The target is an antibiotic biosynthesis monooxygenase from Actinomycetes.

Target sequence: MSAQTRLTLVMVADVAREGVETFQRYEAAVLPLLERHDGRLERRLRTADGQAEVHIVSFGSRAGYDAYIADPERADHRTLLEGVALTQRLLEVIDVGESRSYSSSIP

Starting minibinder: MQNRFGFDFRKQVRRDEAAARRILREQQGRPPTREEVREMVASQLLQEFGRDAVEEYRRLVRAQ

The predicted pose of the binder on its target:
């Protein structure tokens, strides 16, 4: 039986200045729900002003991702975002590993 | 039986369009194109509500 590759996703969020604190509160409420669905927050990165974030997340399967999106508790927290100007891009990615090094010779 | 998503879909689209126009304008220093806004709205709907919401958004856009 071969091992299954995890589904890896990159989320890029941009939020208007006045919504930064509220968006972070939303994140604190919904990111812990990832574990329920075999999800894992691999990296969480934020600009100094908080107006942009990058999350790298993985799931054991697409079914886990779909269940996270549909989670009623996640949906309940979405009301926090009603006054927040926010965009999110989701990229499905693969881990390409370390690129082959540029070969340099010293004479 | 209009709202199979459990929320007011057209209101959500209007909110996401406004956010996309504002944020893209701030980032680009110019008004975004219609296509740029539509791409960002679809991406936001995907993240918040999943693929069925994106497909419904595409139907709305085509019915323009």
């Amino acid at each position: 039986m071969s091992a299954q590759t995890r589904l890896t996703l990159v989320m890029v969020a941009d939020v208007a200045r006045e919504g930064v604190e509220t968006f972070q509160r939303y994140e604190a409420a919904v990111l812990p729900l990832l574990e329920r669905h075999d999800g894992r927050l691999e990296r969480r990165l934020r600009t100094a002003d908080g107006q942009a974030e990058v999350h790298i997340v993985s799931f054991g399967s697409r079914a886990g991702y779909d269940a996270y999106i549909a989670d009623p508790e996640r949906a309940d927290h979405r009301t926090l975002l009603e006054g927040v100007a926010l965009t999110q891009r989701l990229l499905e990615v693969i881990d390409v590993g370390e690129s082959r090094s540029y070969s340099s010779s010293i004479p | 039986m209009q709202n199979r998503f459990g929320f007011d879909f057209r209101k959500q689209v209007r909110r996401d369009e406004a956010a996309a126009r504002r944020i893209l304008r701030e980032q680009q220093g110019r008004p975004p194109t219609r296509e740029e806004v539509r791409e960002m709205v679809a991406s936001q709907l995907l993240q918040e509500f999943g693929r069925d919401a994106v497909e419904e958004y595409r139907r709305l856009v085509r019915a323009q």

All structures and outcomes here are model-based predictions, and none has been tested experimentally.

## Trial 1: A19S and M40Q

The binder's A19, in helix 1, rested against target A85, while M40, in helix 2, lay across target T87 and R89. The A19S/M40Q variant was predicted to bind more strongly than the start, and it became the incumbent.

S19 kept the A85 contact, added packing against target L86 and hydrogen-bonded to its backbone. Q40 stayed on T87 and hydrogen-bonded to the backbone of target Q88. Both polar side chains plausibly satisfied exposed backbone groups along this target strand, though their contributions could not be separated.

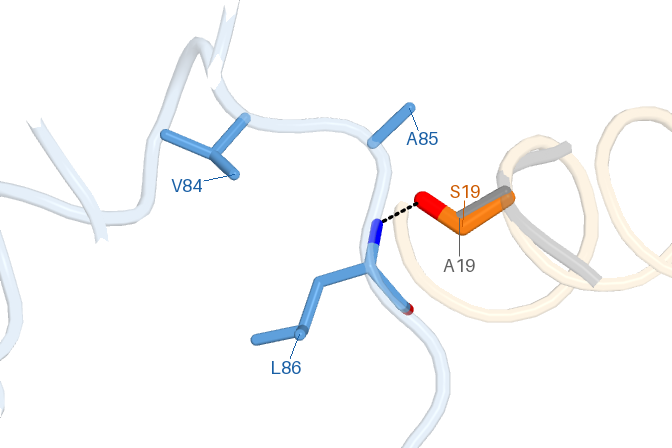
A19S beside target V84, A85 and L86, with the old side chain gray, the new one orange and target residues blue. The close-ups each come from a single predicted structure, whose polar contacts are dashed; some don't hold up in repeat predictions, and the text doesn't count them.

## Trial 2: Q40W and E48V

Q40W replaced the new partner of the target's Q88 backbone. E48V removed a helix 2 glutamate that formed salt bridges with target R74 and R78 and hydrogen bonds with Y26 and Q88. Computed binding for the pair was much weaker.

No reliable binding arrangement emerged, so there were no new contacts to interpret. Tryptophan's bulk, the loss of polar interactions, or both could have been responsible.

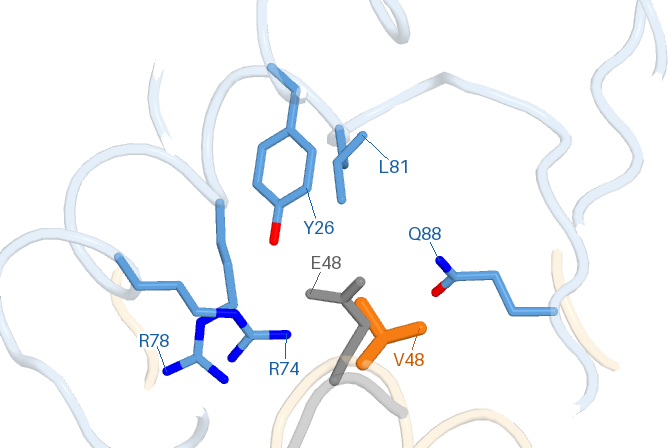
E48V with target Y26, R74, R78, L81 and Q88.

## Trial 3: L46A

The binder's L46, in helix 2, leaned on target L90. When L46A was introduced into the incumbent, predicted binding was weakened.

A46 only grazed target Y65 and I69, and the backbone hydrogen bond between binder Q44 and target Q88 disappeared. Alanine may have been too small to support this end of the helix against the target.

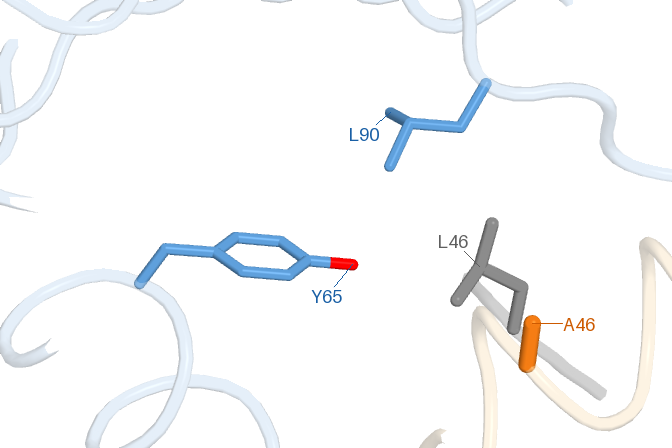
L46A with target Y65 and L90.

## Trial 4: Q44S and L46N

Q44S shortened a helix 2 residue that packed against target Q88 and hydrogen-bonded to its backbone, while L46N changed the leucine touching target L90. The variant was expected to bind about as strongly as the incumbent, which was retained.

S44 preserved the hydrogen bonds to the Q88 backbone, and N46 brushed target Y65 and L90. Asparagine is closer to leucine in size than alanine is, so volume may have mattered more than hydrophobicity at 46, although Q44S could have masked a cost.

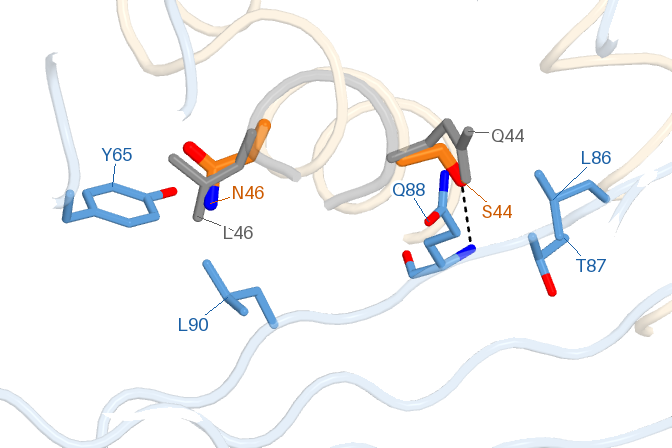
Q44S and L46N with target Y65, L86, T87, Q88 and L90.

## Trial 5: A20D

The binder's A20, in helix 1, made only glancing contact with target T87. Computed binding for A20D was far weaker.

D20 hydrogen-bonded to T87, but binder S19 lost its packing on target L86, and binder E48 lost its hydrogen bond to Y26 and salt bridge to R74. A carboxylate is costly to shield from water, and accommodating one here may have disturbed the wider interface.

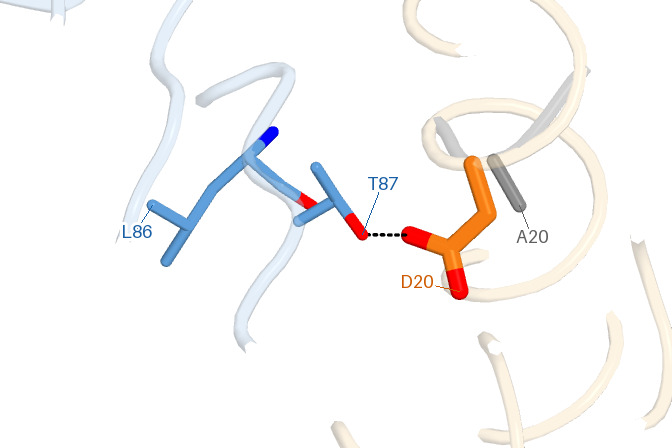
A20D beside target L86 and T87.

## Trial 6: Q27E and Q40K

Q27E altered a helix 1 glutamine hydrogen-bonded to target D14, and Q40K altered the one touching target T87 and the Q88 backbone. Introducing both into the incumbent greatly weakened predicted binding.

E27 put a negative charge beside D14. K40 still lay against T87 but no longer bonded to Q88, and the salt bridge from binder E48 to target R78 also vanished. Charge repulsion and the missing backbone bond were both credible causes.

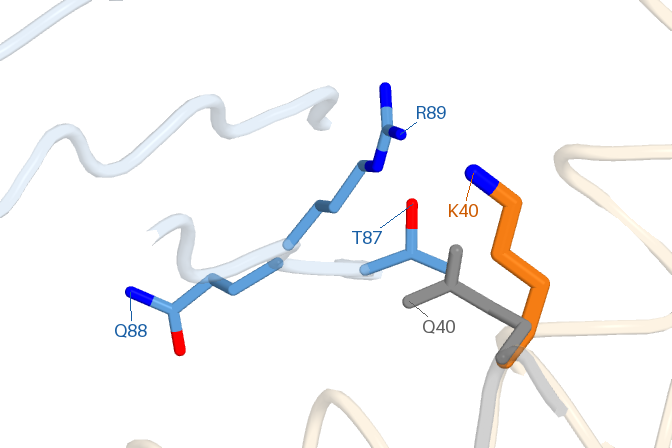
Q40K with target T87, Q88 and R89.

## Trial 7: I23Y

The binder's I23, in helix 1, nestled among target D14, A85, L86 and T87. The I23Y variant was predicted to bind far less strongly.

The model could not place it on the target with confidence. With so many close neighbours, the site probably lacked room for an aromatic ring.

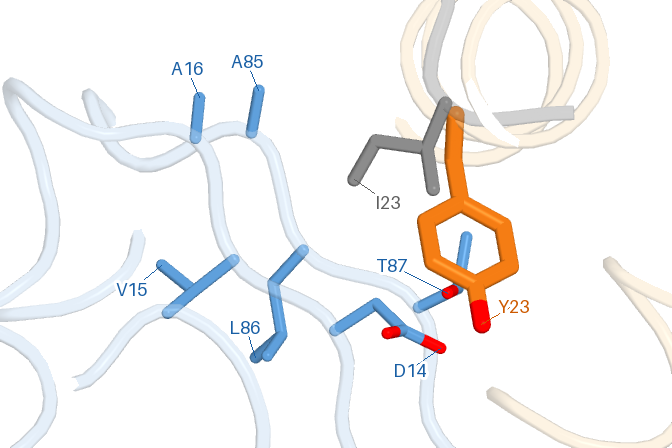
I23Y laid onto the incumbent's pose, with target D14, V15, A16, A85, L86 and T87.

## Trial 8: L46G and R51L

L46G removed the side chain touching target L90. R51L replaced a helix 3 arginine that paired with target D66 but sat near the like-charged R62. Much weaker binding was computed for the pair.

The binder shifted. The G46 backbone hydrogen-bonded to target Y65, and L51 settled against R62 and Y65, while binder S19 lost its hold on target A85 and L86. Glycine may have loosened helix 2, or the leucine may have favored the displaced position.

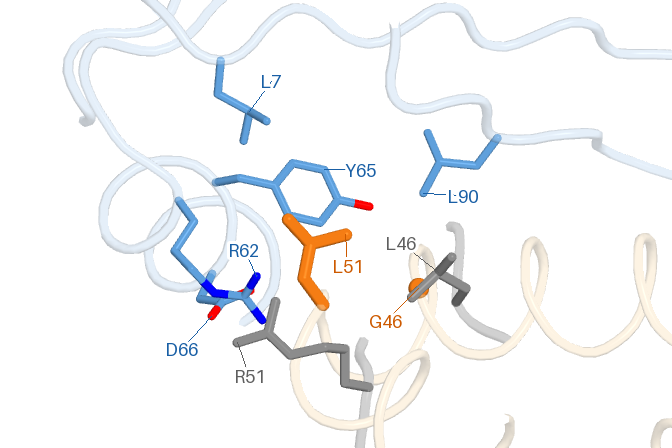
R51L and L46G with target L7, R62, Y65, D66 and L90.

## Trial 9: Q47M

The binder's Q47, in helix 2, packed against target M11, Q88 and L90, with its backbone hydrogen-bonded to R74. Introducing Q47M left predicted binding essentially unchanged, and the incumbent stayed.

M47 reproduced all of those contacts. The glutamine's amide was apparently dispensable, and a similarly long, flexible hydrophobic chain offered no clear advantage.

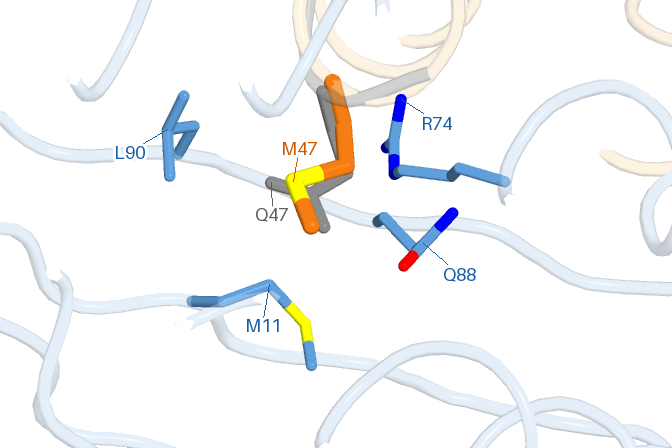
Q47M with target M11, R74, Q88 and L90.

## Trial 10: Q47V

Q47V put a short, branched side chain in place of the same glutamine, next to target M11, Q88 and L90. This variant was predicted to bind more strongly, and it became the incumbent.

V47 gave up M11 but lay along target Q88, R89 and L90, keeping the backbone bond to R74. A compact side chain with little freedom to move may have fitted the strand better. The predicted gain came despite the loss of binder S43's hydrogen bonds to the strand and binder R51's salt bridge to target D66.

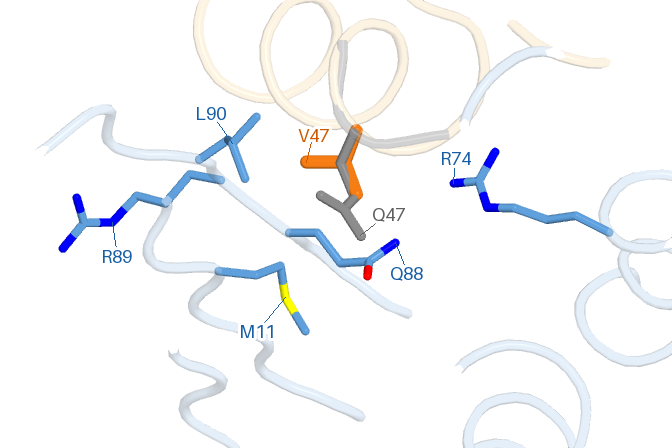
Q47V with target M11, R74, Q88, R89 and L90.

## Trial 11: R15Y and V47Y

R15Y changed a helix 1 arginine resting on target E82, and V47Y enlarged the valine lying along target Q88 to L90. The computed result was weaker binding.

Y15 hydrogen-bonded to the backbone of target L81, G83 and V84. Y47 reached target M11 and I69 but left R89, as did binder S43. The larger ring at 47 may have spoiled the close fit to the strand, though Y15 could also have contributed.

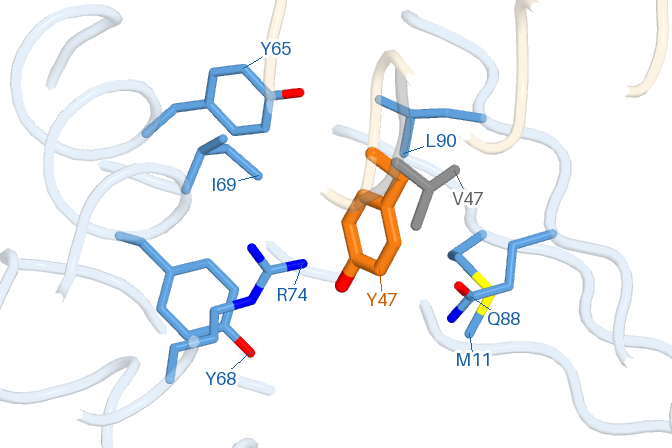
V47Y with target M11, Y65, Y68, I69, R74, Q88 and L90.

## Trial 12: I23W and E48V

I23W enlarged the residue set among target D14, V15, A85 and T87, while E48V removed the carboxylate facing target R74 and R78. With both in the incumbent, predicted binding was greatly weakened.

W23 retained only D14 and T87, and binder S19 came away from target A85 and L86. V48 touched target R78 and L81 without salt bridges. Crowding at 23 would agree with the tyrosine result, but E48V had also appeared in a variant that fared very poorly.

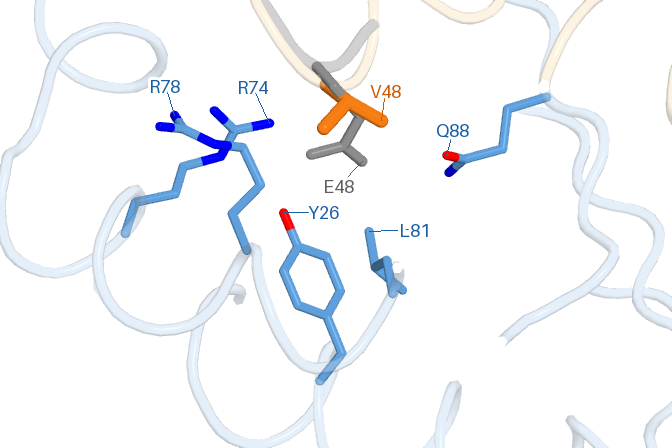
E48V among target Y26, R74, R78, L81 and Q88.

## Trial 13: Q44M

The binder's Q44 packed against target Q88 and hydrogen-bonded to its backbone through both side chain and main chain. The Q44M variant was expected to bind less strongly.

M44 lay against target T87 and Q88 and kept the main-chain bond, but could not supply the side-chain one. Serine had preserved both, which suggested that hydrogen bonding mattered more than length here.

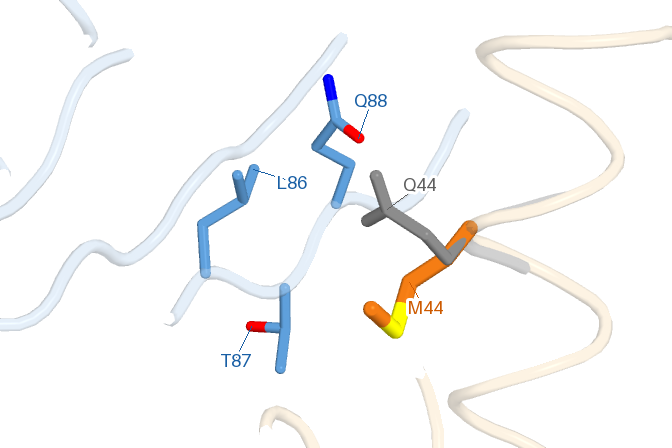
Q44M with target L86, T87 and Q88.

## Trial 14: V47I and E48W

V47I extended the side chain on target Q88, R89 and L90, and E48W replaced the glutamate engaging target Y26, R74, R78 and Q88. Computed binding was about the same, so neither mutation was carried forward.

I47 kept valine's contacts. W48 gave up the salt bridges and spread over target R78, L81 and L86. Broad packing may have compensated for the lost polar interactions, so a negative charge at 48 was not indispensable in this pairing.

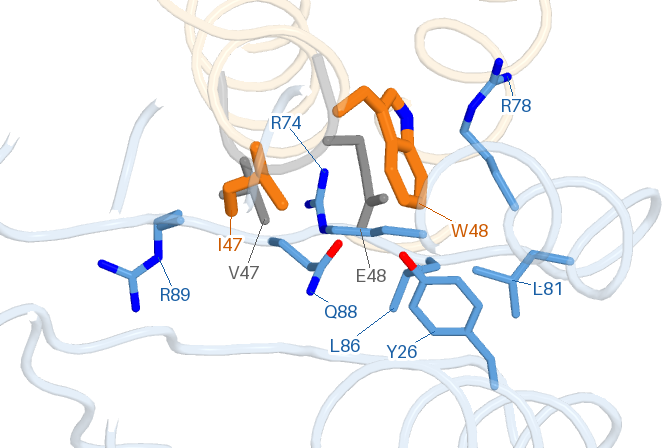
E48W and V47I with target Y26, R74, R78, L81, L86, Q88 and R89.

## Trial 15: E48A and F49D

E48A trimmed the glutamate paired with target R74 and R78, while F49D put a carboxylate in place of the neighbouring ring, which rested on R78. Together they weakened the incumbent's predicted binding.

D49 and binder D16 formed salt bridges with R78, but the binder moved, and S19 lost its bond to the target's L86 backbone. Relocating the charge apparently did not make up for the original side chains.

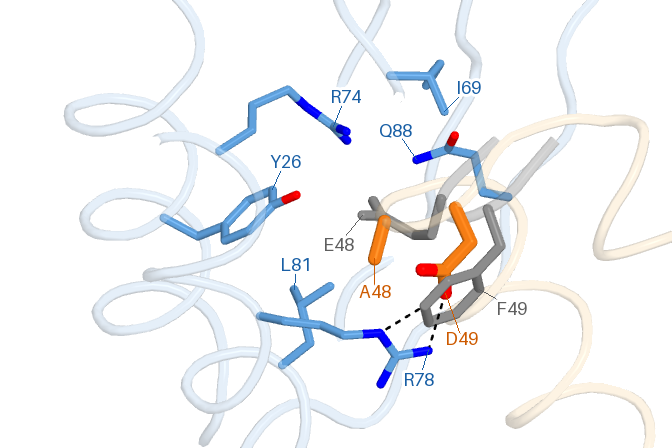
E48A and F49D with target Y26, I69, R74, R78, L81 and Q88.

## Trial 16: R15E and S43A

R15E reversed the charge of the residue touching target E82, and S43A removed a helix 2 hydroxyl beside target R89. The variant was predicted to bind about as strongly, leaving the incumbent in place.

E15 had no persistent target partner, while A43 still packed against R89. Neither the arginine contact nor the hydroxyl seemed to contribute much.

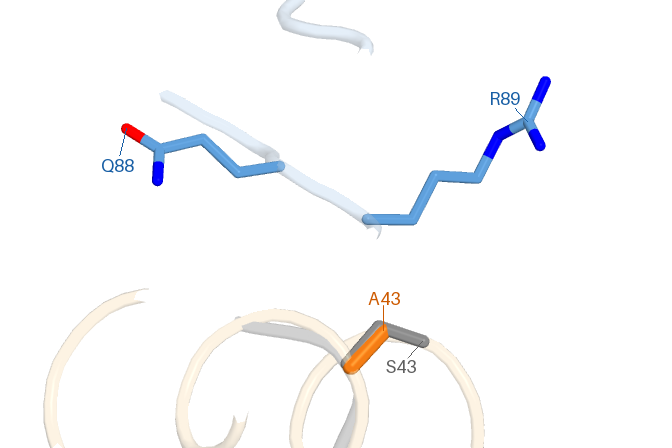
S43A with target Q88 and R89.

## Trial 17: R15K and S43T

R15K kept a positive charge beside target E82, and S43T added a methyl group beside target R89. Weaker binding was computed for this variant.

K15 stayed on E82 and gained hydrogen bonds to the backbone of target L81 and V84. T43 touched R89, but binder V47 no longer did. Threonine's branch may have interfered with that packing, although neither mutation was tried alone.

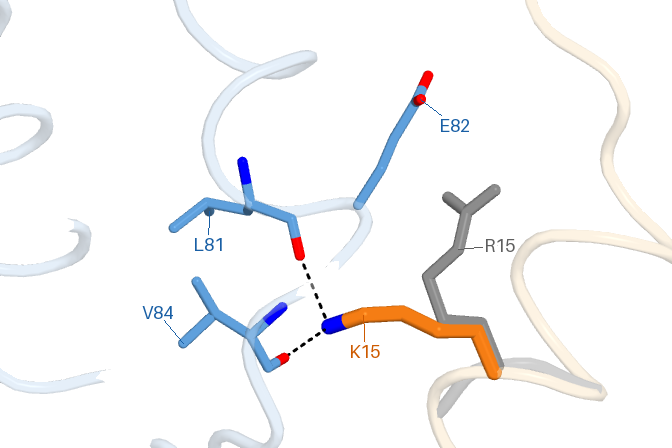
R15K with target L81, E82 and V84.

## Trial 18: Q12E

The binder's Q12, in helix 1, had no lasting contact with the target. Introducing Q12E left predicted binding essentially unchanged, and it was not adopted.

E12 formed a salt bridge with target R78. However, binder R15 left target E82 and came near the like-charged R78, while binder E48 lost contact with target Y26. These changes may have cancelled out.

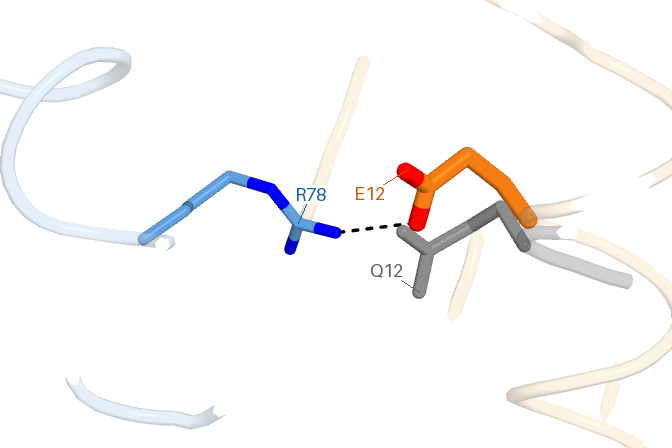
Q12E beside target R78.

## The resulting design

The best design came from trial 10 and carried A19S, M40Q and Q47V. Its interface was modelled with confidence, and its predicted binding was far stronger than that of the start.

Final sequence: MQNRFGFDFRKQVRRDEASARRILREQQGRPPTREEVREQVASQLLVEFGRDAVEEYRRLVRAQ

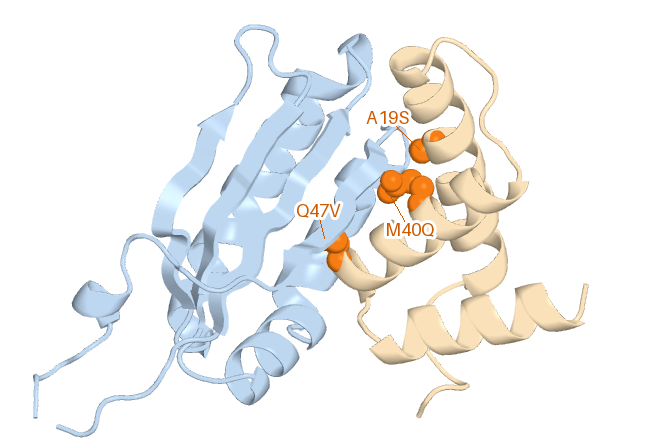
The whole final complex, with the target pale blue, the binder pale orange and side chains that differ from the start as orange spheres.

## What the target wants

The predictions favored a close fit along target A85 to L90, with neutral polar side chains bonding to its backbone. Serine at binder position 19 served L86, and glutamines at 40 and 44 served Q88. Serine also appeared acceptable at 44, whereas methionine was disfavored.

They also favored compact, branched hydrophobic residues: isoleucine at binder position 23 and valine, or possibly isoleucine, at 47. Position 46 seemed to need moderate volume, and 43 a small side chain such as serine or alanine.

At binder position 48, glutamate suited target R74, R78, Y26 and Q88. Tryptophan was a possible alternative, while valine and alanine appeared only in poorer double mutants. Binder Q27 and R22 complemented the target's acidic D14 and E18, though R22 was never varied.

The clearest predicted liabilities were an aromatic ring at binder position 23, aspartate at 20 and alanine at 46. Paired mutations also cautioned against an acid at 27, tryptophan or lysine at 40, and tyrosine at 47. New contacts from positions 12 and 15 brought no predicted gain, and variants that pulled S19 away from target L86 consistently fared worse.